# Minibinder mutations against a Corynebacterium DUF306 domain-containing protein

Target sequence: MKRALLLAPVMLLAACSSPQQWHVVGVYTDPEAPVARNTGGASVTFSGSSFSGTTGCAEVSGEFEGDDTVRLHDVTVGDPGDCAGWGRHIHDQLVPLLHDDTEFTVTRPTDTDLVLTLLSDAVDAPAVKLRTW

Starting binder sequence: SEEEKDEIYDLIVEKFGLEYDEEELPDDSSPEIKLMFKLLNALERMDVVDYPVSEEQLESFRRILAADSIEEAIEIYEEYRIARKAKELAERAA

The two are predicted to dock like this:
Amino acid sequence: MKRALLLAPVMLLAACSSPQQWHVVGVYTDPEAPVARNTGGASVTFSGSSFSGTTGCAEVSGEFEGDDTVRLHDVTVGDPGDCAGWGRHIHDQLVPLLHDDTEFTVTRPTDTDLVLTLLSDAVDAPAVKLRTW
Amino acid sequence: SEEEKDEIYDLIVEKFGLEYDEEELPDDSSPEIKLMFKLLNALERMDVVDYPVSEEQLESFRRILAADSIEEAIEIYEEYRIARKAKELAERAA
């Protein structure tokens, strides 16, 4: 049901007020962690200054402020339940970033790619890559 | 380029001889597996950094892959990581 025709139906739905869904396509939080080739369906939708989505294991929602640097607040992360495997691995990497006062630098490599990089002095600052289609 | 990254990805997997199961997490306890993931993470992060991917960065990966031992490969990787951080900090200070 998801992923009908990628570009044409999405454009029509956007014209009819459907929010764009951004899929997590890369999670880079622990340089020694296994690299996921499948991010387990983690995604987020933005509406105004709110976000809601899933880690692939748990529902997530909150608010943000800013544009090129964003700060999160009122963050809620649900119960992942019995989630395991790659989905749990992705969830566990995302959760440390999903709390109040987390700040990201926002980079937009293309119109359909979004990179959130933790505001940090670390050599390999945690980052999450998102893509919409 | 995406093609050059794919070639280096394949070389990393080949050098370390790992079978990668997309449905199950691999065992990451050995130094070889840990280095492989460090290299894969660094390679994937190249398109998330606000710099263009440079031939110098790709050459560093080739040097790591050409190393004669895991200990040498780790040493070259750490040199690369330190140099990248120094460059990043210099750019932030500007």

All structures and binding effects described here are computed predictions, not experimental findings.

## N to W at position 41

Binder N41, in helix 2, rests on target P31 and V35 and hydrogen-bonds to the backbone of P31 and A33. Replacing it with W is predicted to be beneficial. The indole keeps P31 and V35, reaches target Y28, D30 and D124, and hydrogen-bonds to the D30 backbone, probably covering surface that N is too small to span. This design becomes the template, the best so far and the basis for further mutations.

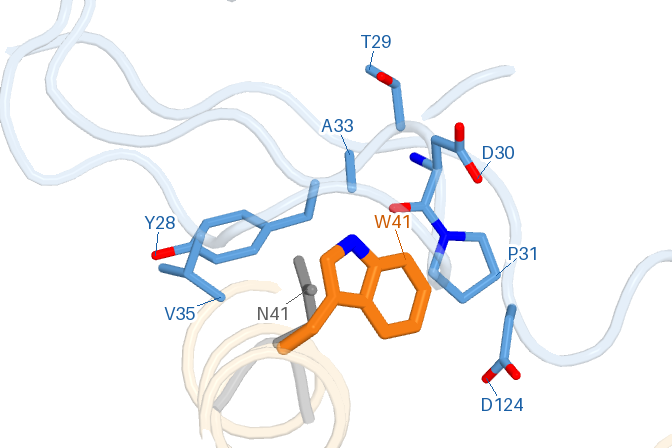
N to W at position 41, with the old side chain gray, the new one orange and target residues, including Y28, D30, P31 and V35, blue. Throughout, dashed lines are the polar contacts of just the one model drawn; the description keeps to bonds found in a majority of the models.

## R to K at position 45

Binder R45, in helix 2, lies against target Y28, D124 and A125 and hydrogen-bonds to the A125 backbone. With K here, predicted affinity falls and no reliable pose emerges. Positive charge alone seems insufficient, perhaps because K lacks the flat guanidinium group. The template keeps R45.

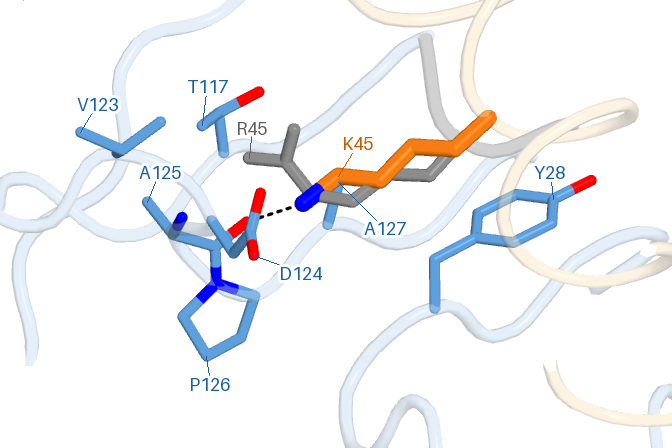
R to K at position 45, beside target Y28, D124 and A125.

## E to Q at position 22, Y to W at position 77

The backbone of binder loop residue E22 hydrogen-bonds to target N38 and W86, while Y77 in helix 4 grazes target P31. The pair is predicted to be neutral. Q22 only brushes its former partners and W77 finds no stable contact, suggesting that neither original side chain is critical. Neither mutation is kept.

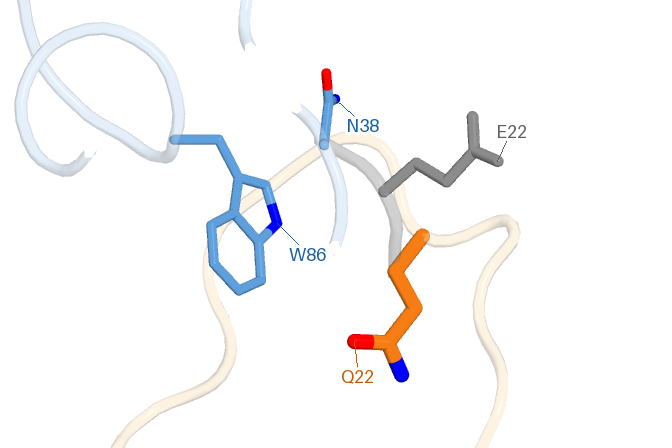
E to Q at position 22, with target N38 and W86.

## E to D at position 23, R to Y at position 45

Binder E23, in a loop, skims target W86, and R45 contacts target Y28, D124 and A125. Together the mutations are expected to help, and both enter the template. D23 stays peripheral, while Y45 keeps all three partners and the A125 backbone hydrogen bond. A flat, polar side chain may suit this site, which would fit R and Y outperforming K, but the pair's effects cannot be separated.

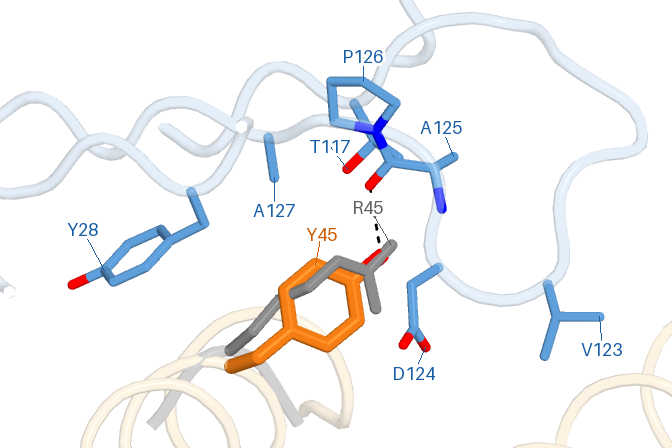
R to Y at position 45, near target Y28, D124 and A125.

## F to M at position 37, L to Y at position 40

In binder helix 2, F37 contacts target P34 and L40 contacts target V35. Predicted affinity is essentially unchanged by these mutations. M37 retains P34, and Y40 adds packing and a hydrogen bond to target R37, but binder E44 loses its salt bridge to that arginine. Gains and losses may cancel, and the template stands.

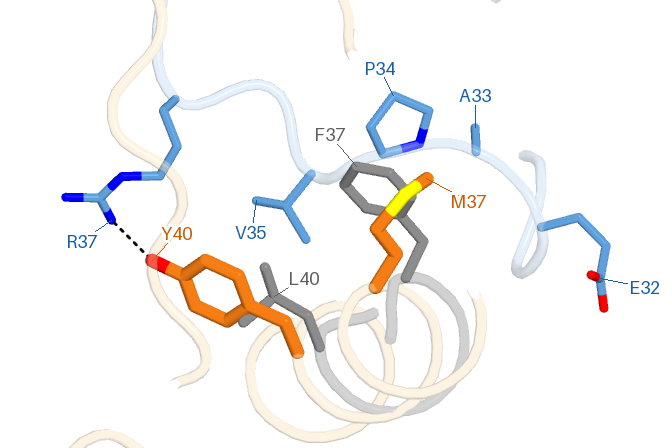
F to M at position 37 and L to Y at position 40, with target P34, V35 and R37.

## Y to T at position 77, R to F at position 84

In the current template's helix 4, Y77 hydrogen-bonds to target D124, and R84 forms a salt bridge with D124 and a hydrogen bond to the target V123 backbone. Predicted affinity rises, and both mutations are carried forward. Neither new residue holds a steady target contact, but binder I82 now meets target V123 and binder L89 meets target D121. The helix may settle more favorably, though the direct contacts do not explain the gain.

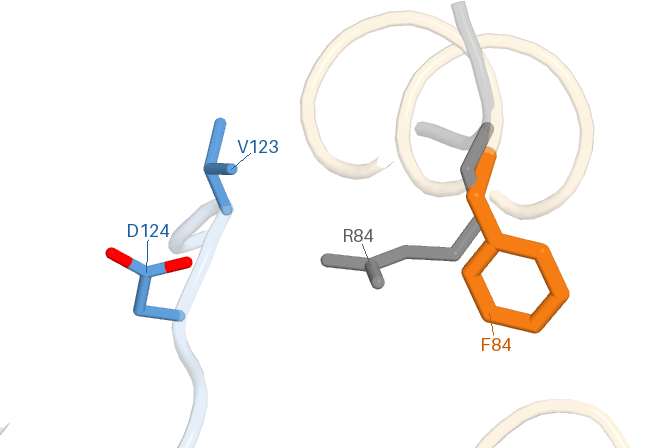
R to F at position 84, with target V123 and D124.

## W to E at position 41, Y to R at position 45

Binder W41 spans target Y28, D30, P31, V35 and D124, and Y45 adjoins it on Y28, D124 and A125. This design is predicted to be strongly deleterious and is set aside. R45 still reaches its site, but E41 touches only P31. Lost ring packing and a carboxylate near acidic target residues are plausible causes, although both mutations may contribute.

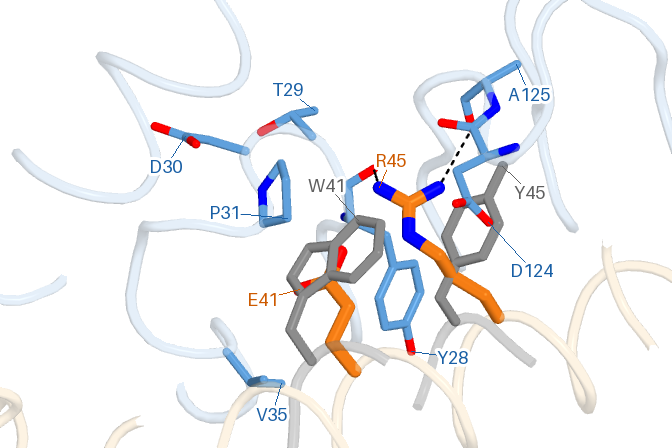
W to E at position 41 and Y to R at position 45, among target Y28, P31, V35 and D124.

## Y to M at position 9, E to R at position 44

Binder Y9, in helix 1, has marginal contact with target R37. Binder E44, in helix 2, lies against target Y28 and R37, hydrogen-bonding to the first and forming a salt bridge with the second. Predicted affinity drops sharply, so the template stays. M9 has no lasting contact, and the binder shifts, with R44 against target Y28 and D124. The charge reversal may push it away from R37.

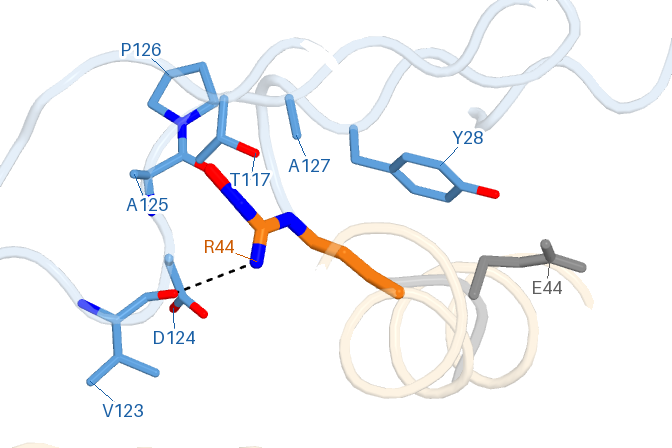
E to R at position 44, near target Y28, V123, D124 and A125.

## W to H at position 41, K to W at position 85

Binder W41 covers the patch around target Y28, P31 and V35. K85, in helix 4, runs along target D121, A122 and V123 and hydrogen-bonds to the backbone of S120 and A122. The mutations are expected to hurt considerably and are dropped. H41 reaches only Y28 and P31, while W85 lies on V123 and D124 without those hydrogen bonds. Either loss could be responsible.

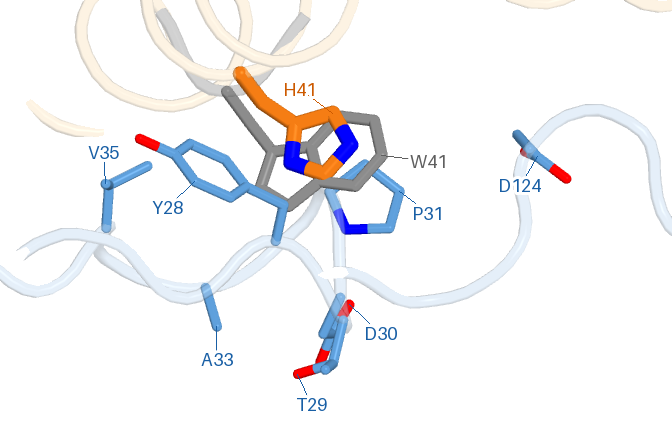
W to H at position 41, with target Y28, D30, P31 and V35.

## F to Y at position 37, E to Y at position 44

Binder F37 rests on target P34, and E44 links target Y28 and R37. The predicted effect is severely deleterious, leaving the template unchanged. Y37 keeps P34, but Y44 contacts target Y28 and D124 in a displaced pose, and binder W41 loses its backbone hydrogen bond to target D30. The resemblance to the R44 design points tentatively to position 44.

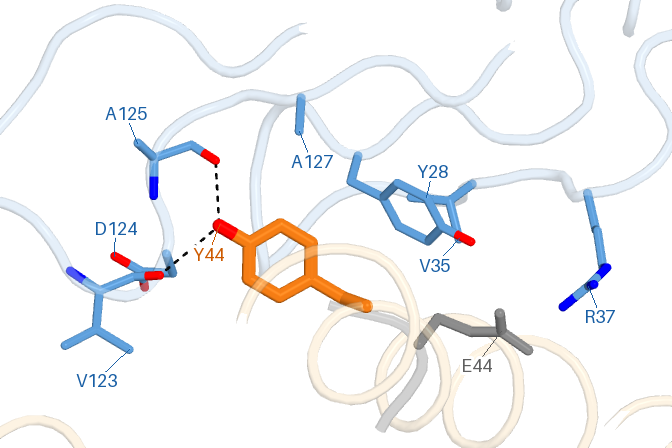
E to Y at position 44, with target Y28, R37 and D124.

## E to R at position 44

Here binder E44, the partner of target Y28 and R37, is mutated alone. Predicted affinity falls steeply, and the template keeps E44. R44 forms a salt bridge with target D124, but the binder moves and loses hydrogen bonds to target W86 and D30. This mutation is thus sufficient for a large loss, probably because E44 helps set the binder's orientation.

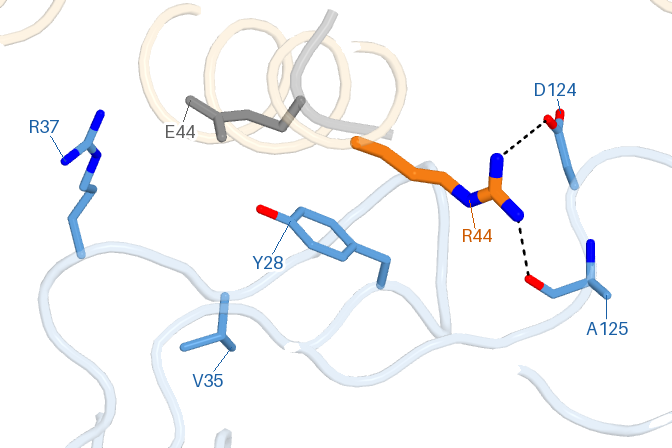
E to R at position 44, with target Y28, R37, D124 and A125.

## E to V at position 24, E to Q at position 44

Binder loop residue E24 lightly touches target W86, while E44 engages target Y28 and R37. This combination is expected to hurt badly and is discarded. The model cannot place the binder with confidence. Since Q is close to E in size, the charge at position 44 may matter, but V24 could also contribute.

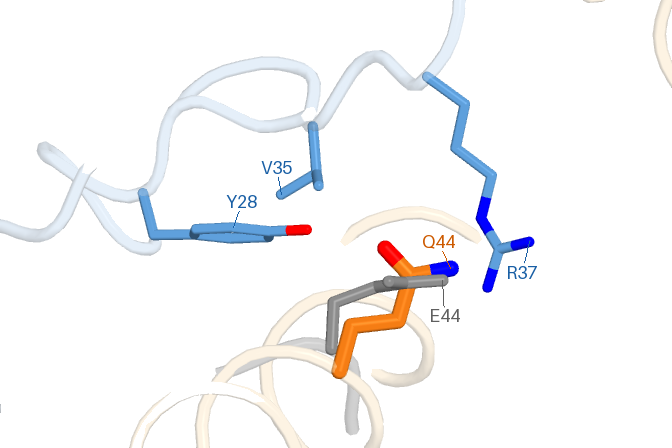
E to Q at position 44, near target Y28, V35 and R37.

## K to N at position 38, E to I at position 44

Binder K38, in helix 2, forms a salt bridge with target E32, as E44 does with target R37. The design is predicted to be highly deleterious and is not kept. Its pose is too uncertain to read contacts from. Removing both charged partners plausibly destabilizes the interface, though their shares are unknown.

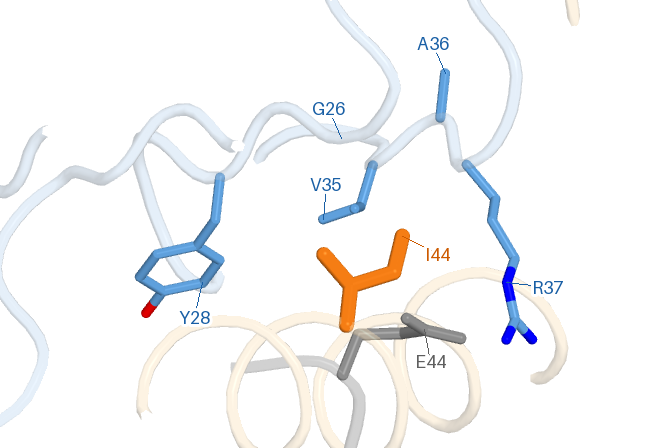
E to I at position 44, beside target Y28, V35 and R37.

## L to Y at position 40, E to R at position 78

Binder L40 sits on target V35, and E78 in helix 4 has no regular target contact. The pair is predicted to be beneficial, and both mutations join the template. Y40 keeps V35 and adds packing and a hydrogen bond to target R37, while R78 stays off the interface. Binder E44 loses its salt bridge, so that bond alone cannot explain its importance. Y40 offers the visible gain, but it was neutral alongside M37, and R78 may act indirectly.

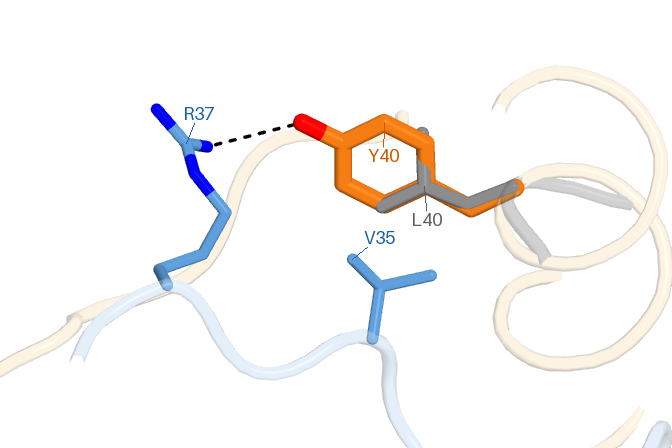
L to Y at position 40, with target V35 and R37.

## P to E at position 26, K to Y at position 38

Binder loop residue P26 nestles against target P34 and W86, and K38 now lies against target E32. Predicted affinity falls markedly, so neither mutation is retained. E26 makes no steady contact, Y38 moves to target P31, and binder Y20 and E22 lose their hold on W86. Proline may help shape this loop, but the loss of K38 could matter too.

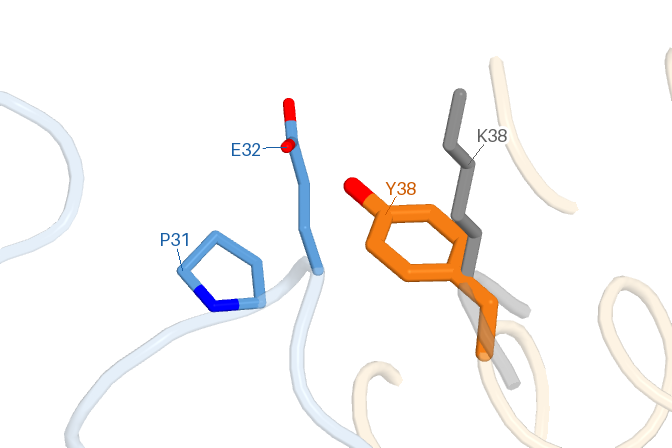
K to Y at position 38, with target P31 and E32.

## L to N at position 25, W to F at position 41

Binder loop residue L25 contacts target W86 and H89, and W41 occupies the patch between target Y28 and V35. The mutations are expected to hurt greatly and are left out. Polar N25 disengages from the aromatic pair. F41 keeps most of the packing but loses target D124 and, lacking the indole NH, the D30 backbone hydrogen bond. Both changes plausibly contribute.

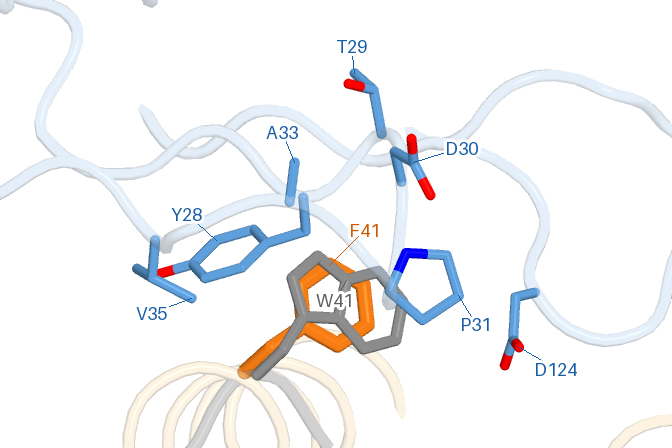
W to F at position 41, with target Y28, D30, V35 and D124.

## P to F at position 26, V to L at position 48

Binder P26 touches target P34 and W86, and V48 in helix 2 fits against target Y28, V115 and K129. The pair is predicted to be deleterious and is not adopted. L48 keeps the same partners, while F26 trades P34 for target H89. Binder Y20 and E22 again lose W86, consistent with a loop that depends on proline, although crowding by L48 remains possible.

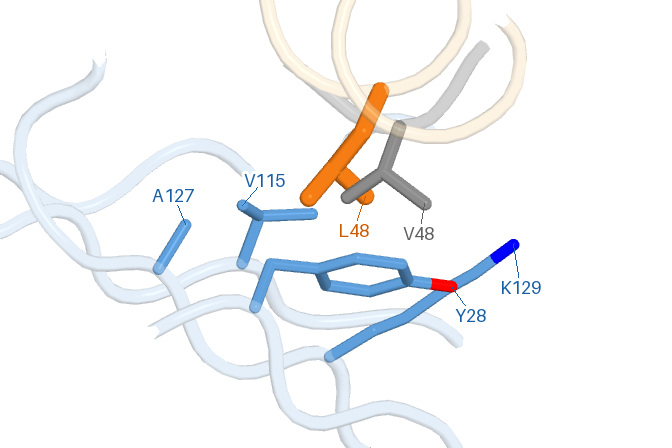
V to L at position 48, with target Y28, V115 and K129.

## K to L at position 38

Binder K38 rests against target E32. With L in its place, predicted affinity drops substantially and no dependable pose is found, so the template keeps K38. A positive side chain near E32 may be important, in line with the designs carrying N or Y here, though this modest contact does not fully explain so large a loss.

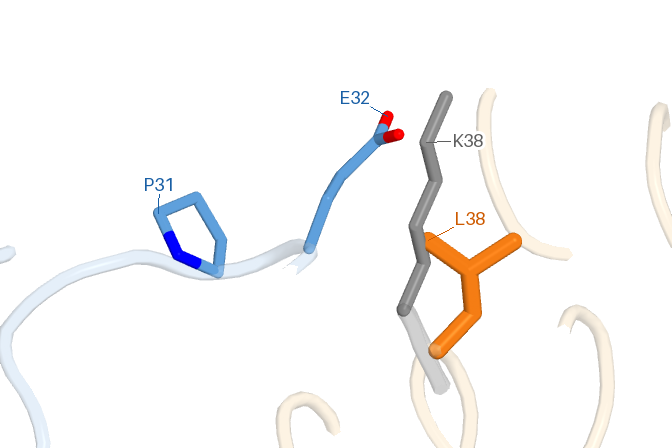
K to L at position 38, near target P31 and E32.

## W to N at position 41, Y to R at position 45

Binder W41 and Y45 jointly cover target Y28 and D124. Restoring the starting residues is predicted to be strongly deleterious, and the template stands. N41 regains its hydrogen bonds to the target P31 and A33 backbone, and R45 contacts target D124 and A125, but neither packs against Y28. The two rings probably offer more than these polar contacts can replace.

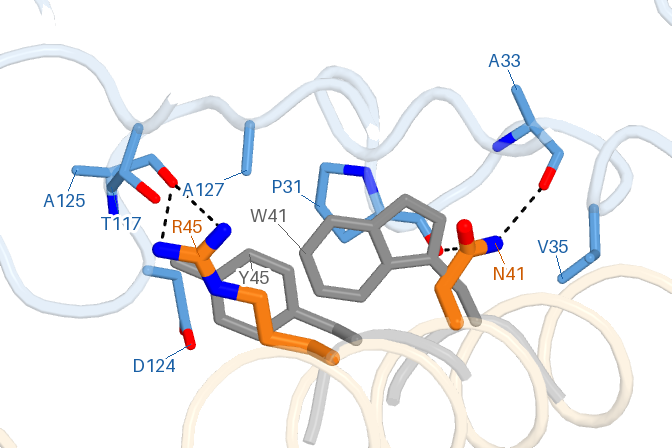
W to N at position 41 and Y to R at position 45, with target P31, A33, D124 and A125.

## The final design and what the predictions favor

The best design is the template formed by L to Y at position 40 and E to R at position 78, which also carries D23, W41, Y45, T77 and F84. Its predicted binding is far better than that of the starting design, and its interface is modelled with confidence.

Final binder sequence: SEEEKDEIYDLIVEKFGLEYDEDELPDDSSPEIKLMFKLYWALEYMDVVDYPVSEEQLESFRRILAADSIEEAIEITREYRIAFKAKELAERAA

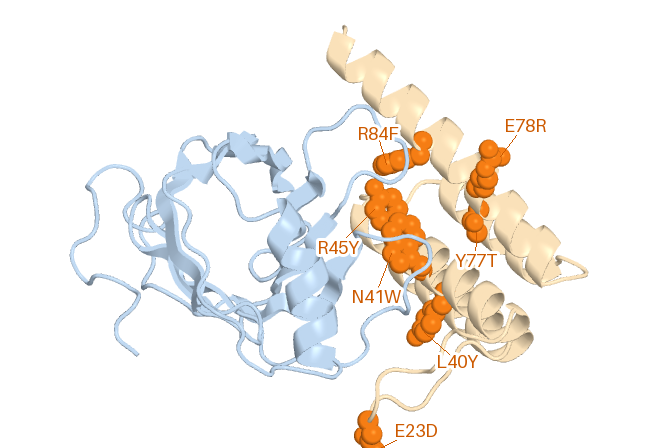
The final complex, with the target pale blue, the binder pale orange and side chains that differ from the start as orange spheres.

The predictions favor an interface centered on binder helix 2. Position 41 prefers W, which spans target Y28, P31 and V35 and hydrogen-bonds to the D30 backbone. Position 44 favors E beside target Y28, and position 38 favors K beside target E32. With less direct evidence, Y suits position 45 against target Y28, D124 and A125, and position 40 against target V35 and R37, while a compact V at position 48 fits target V115 and K129.

On the flanks, the models favor hydrophobic L25 and P26 against target W86, and K85 along the target's S120 to V123 loop, though these were only changed in pairs. Binder positions 77 and 84 appear not to need direct contacts. The predictions argue against smaller residues at position 41, K at position 45, removing the charge at position 38, and replacing E44, even with a residue that forms a new salt bridge.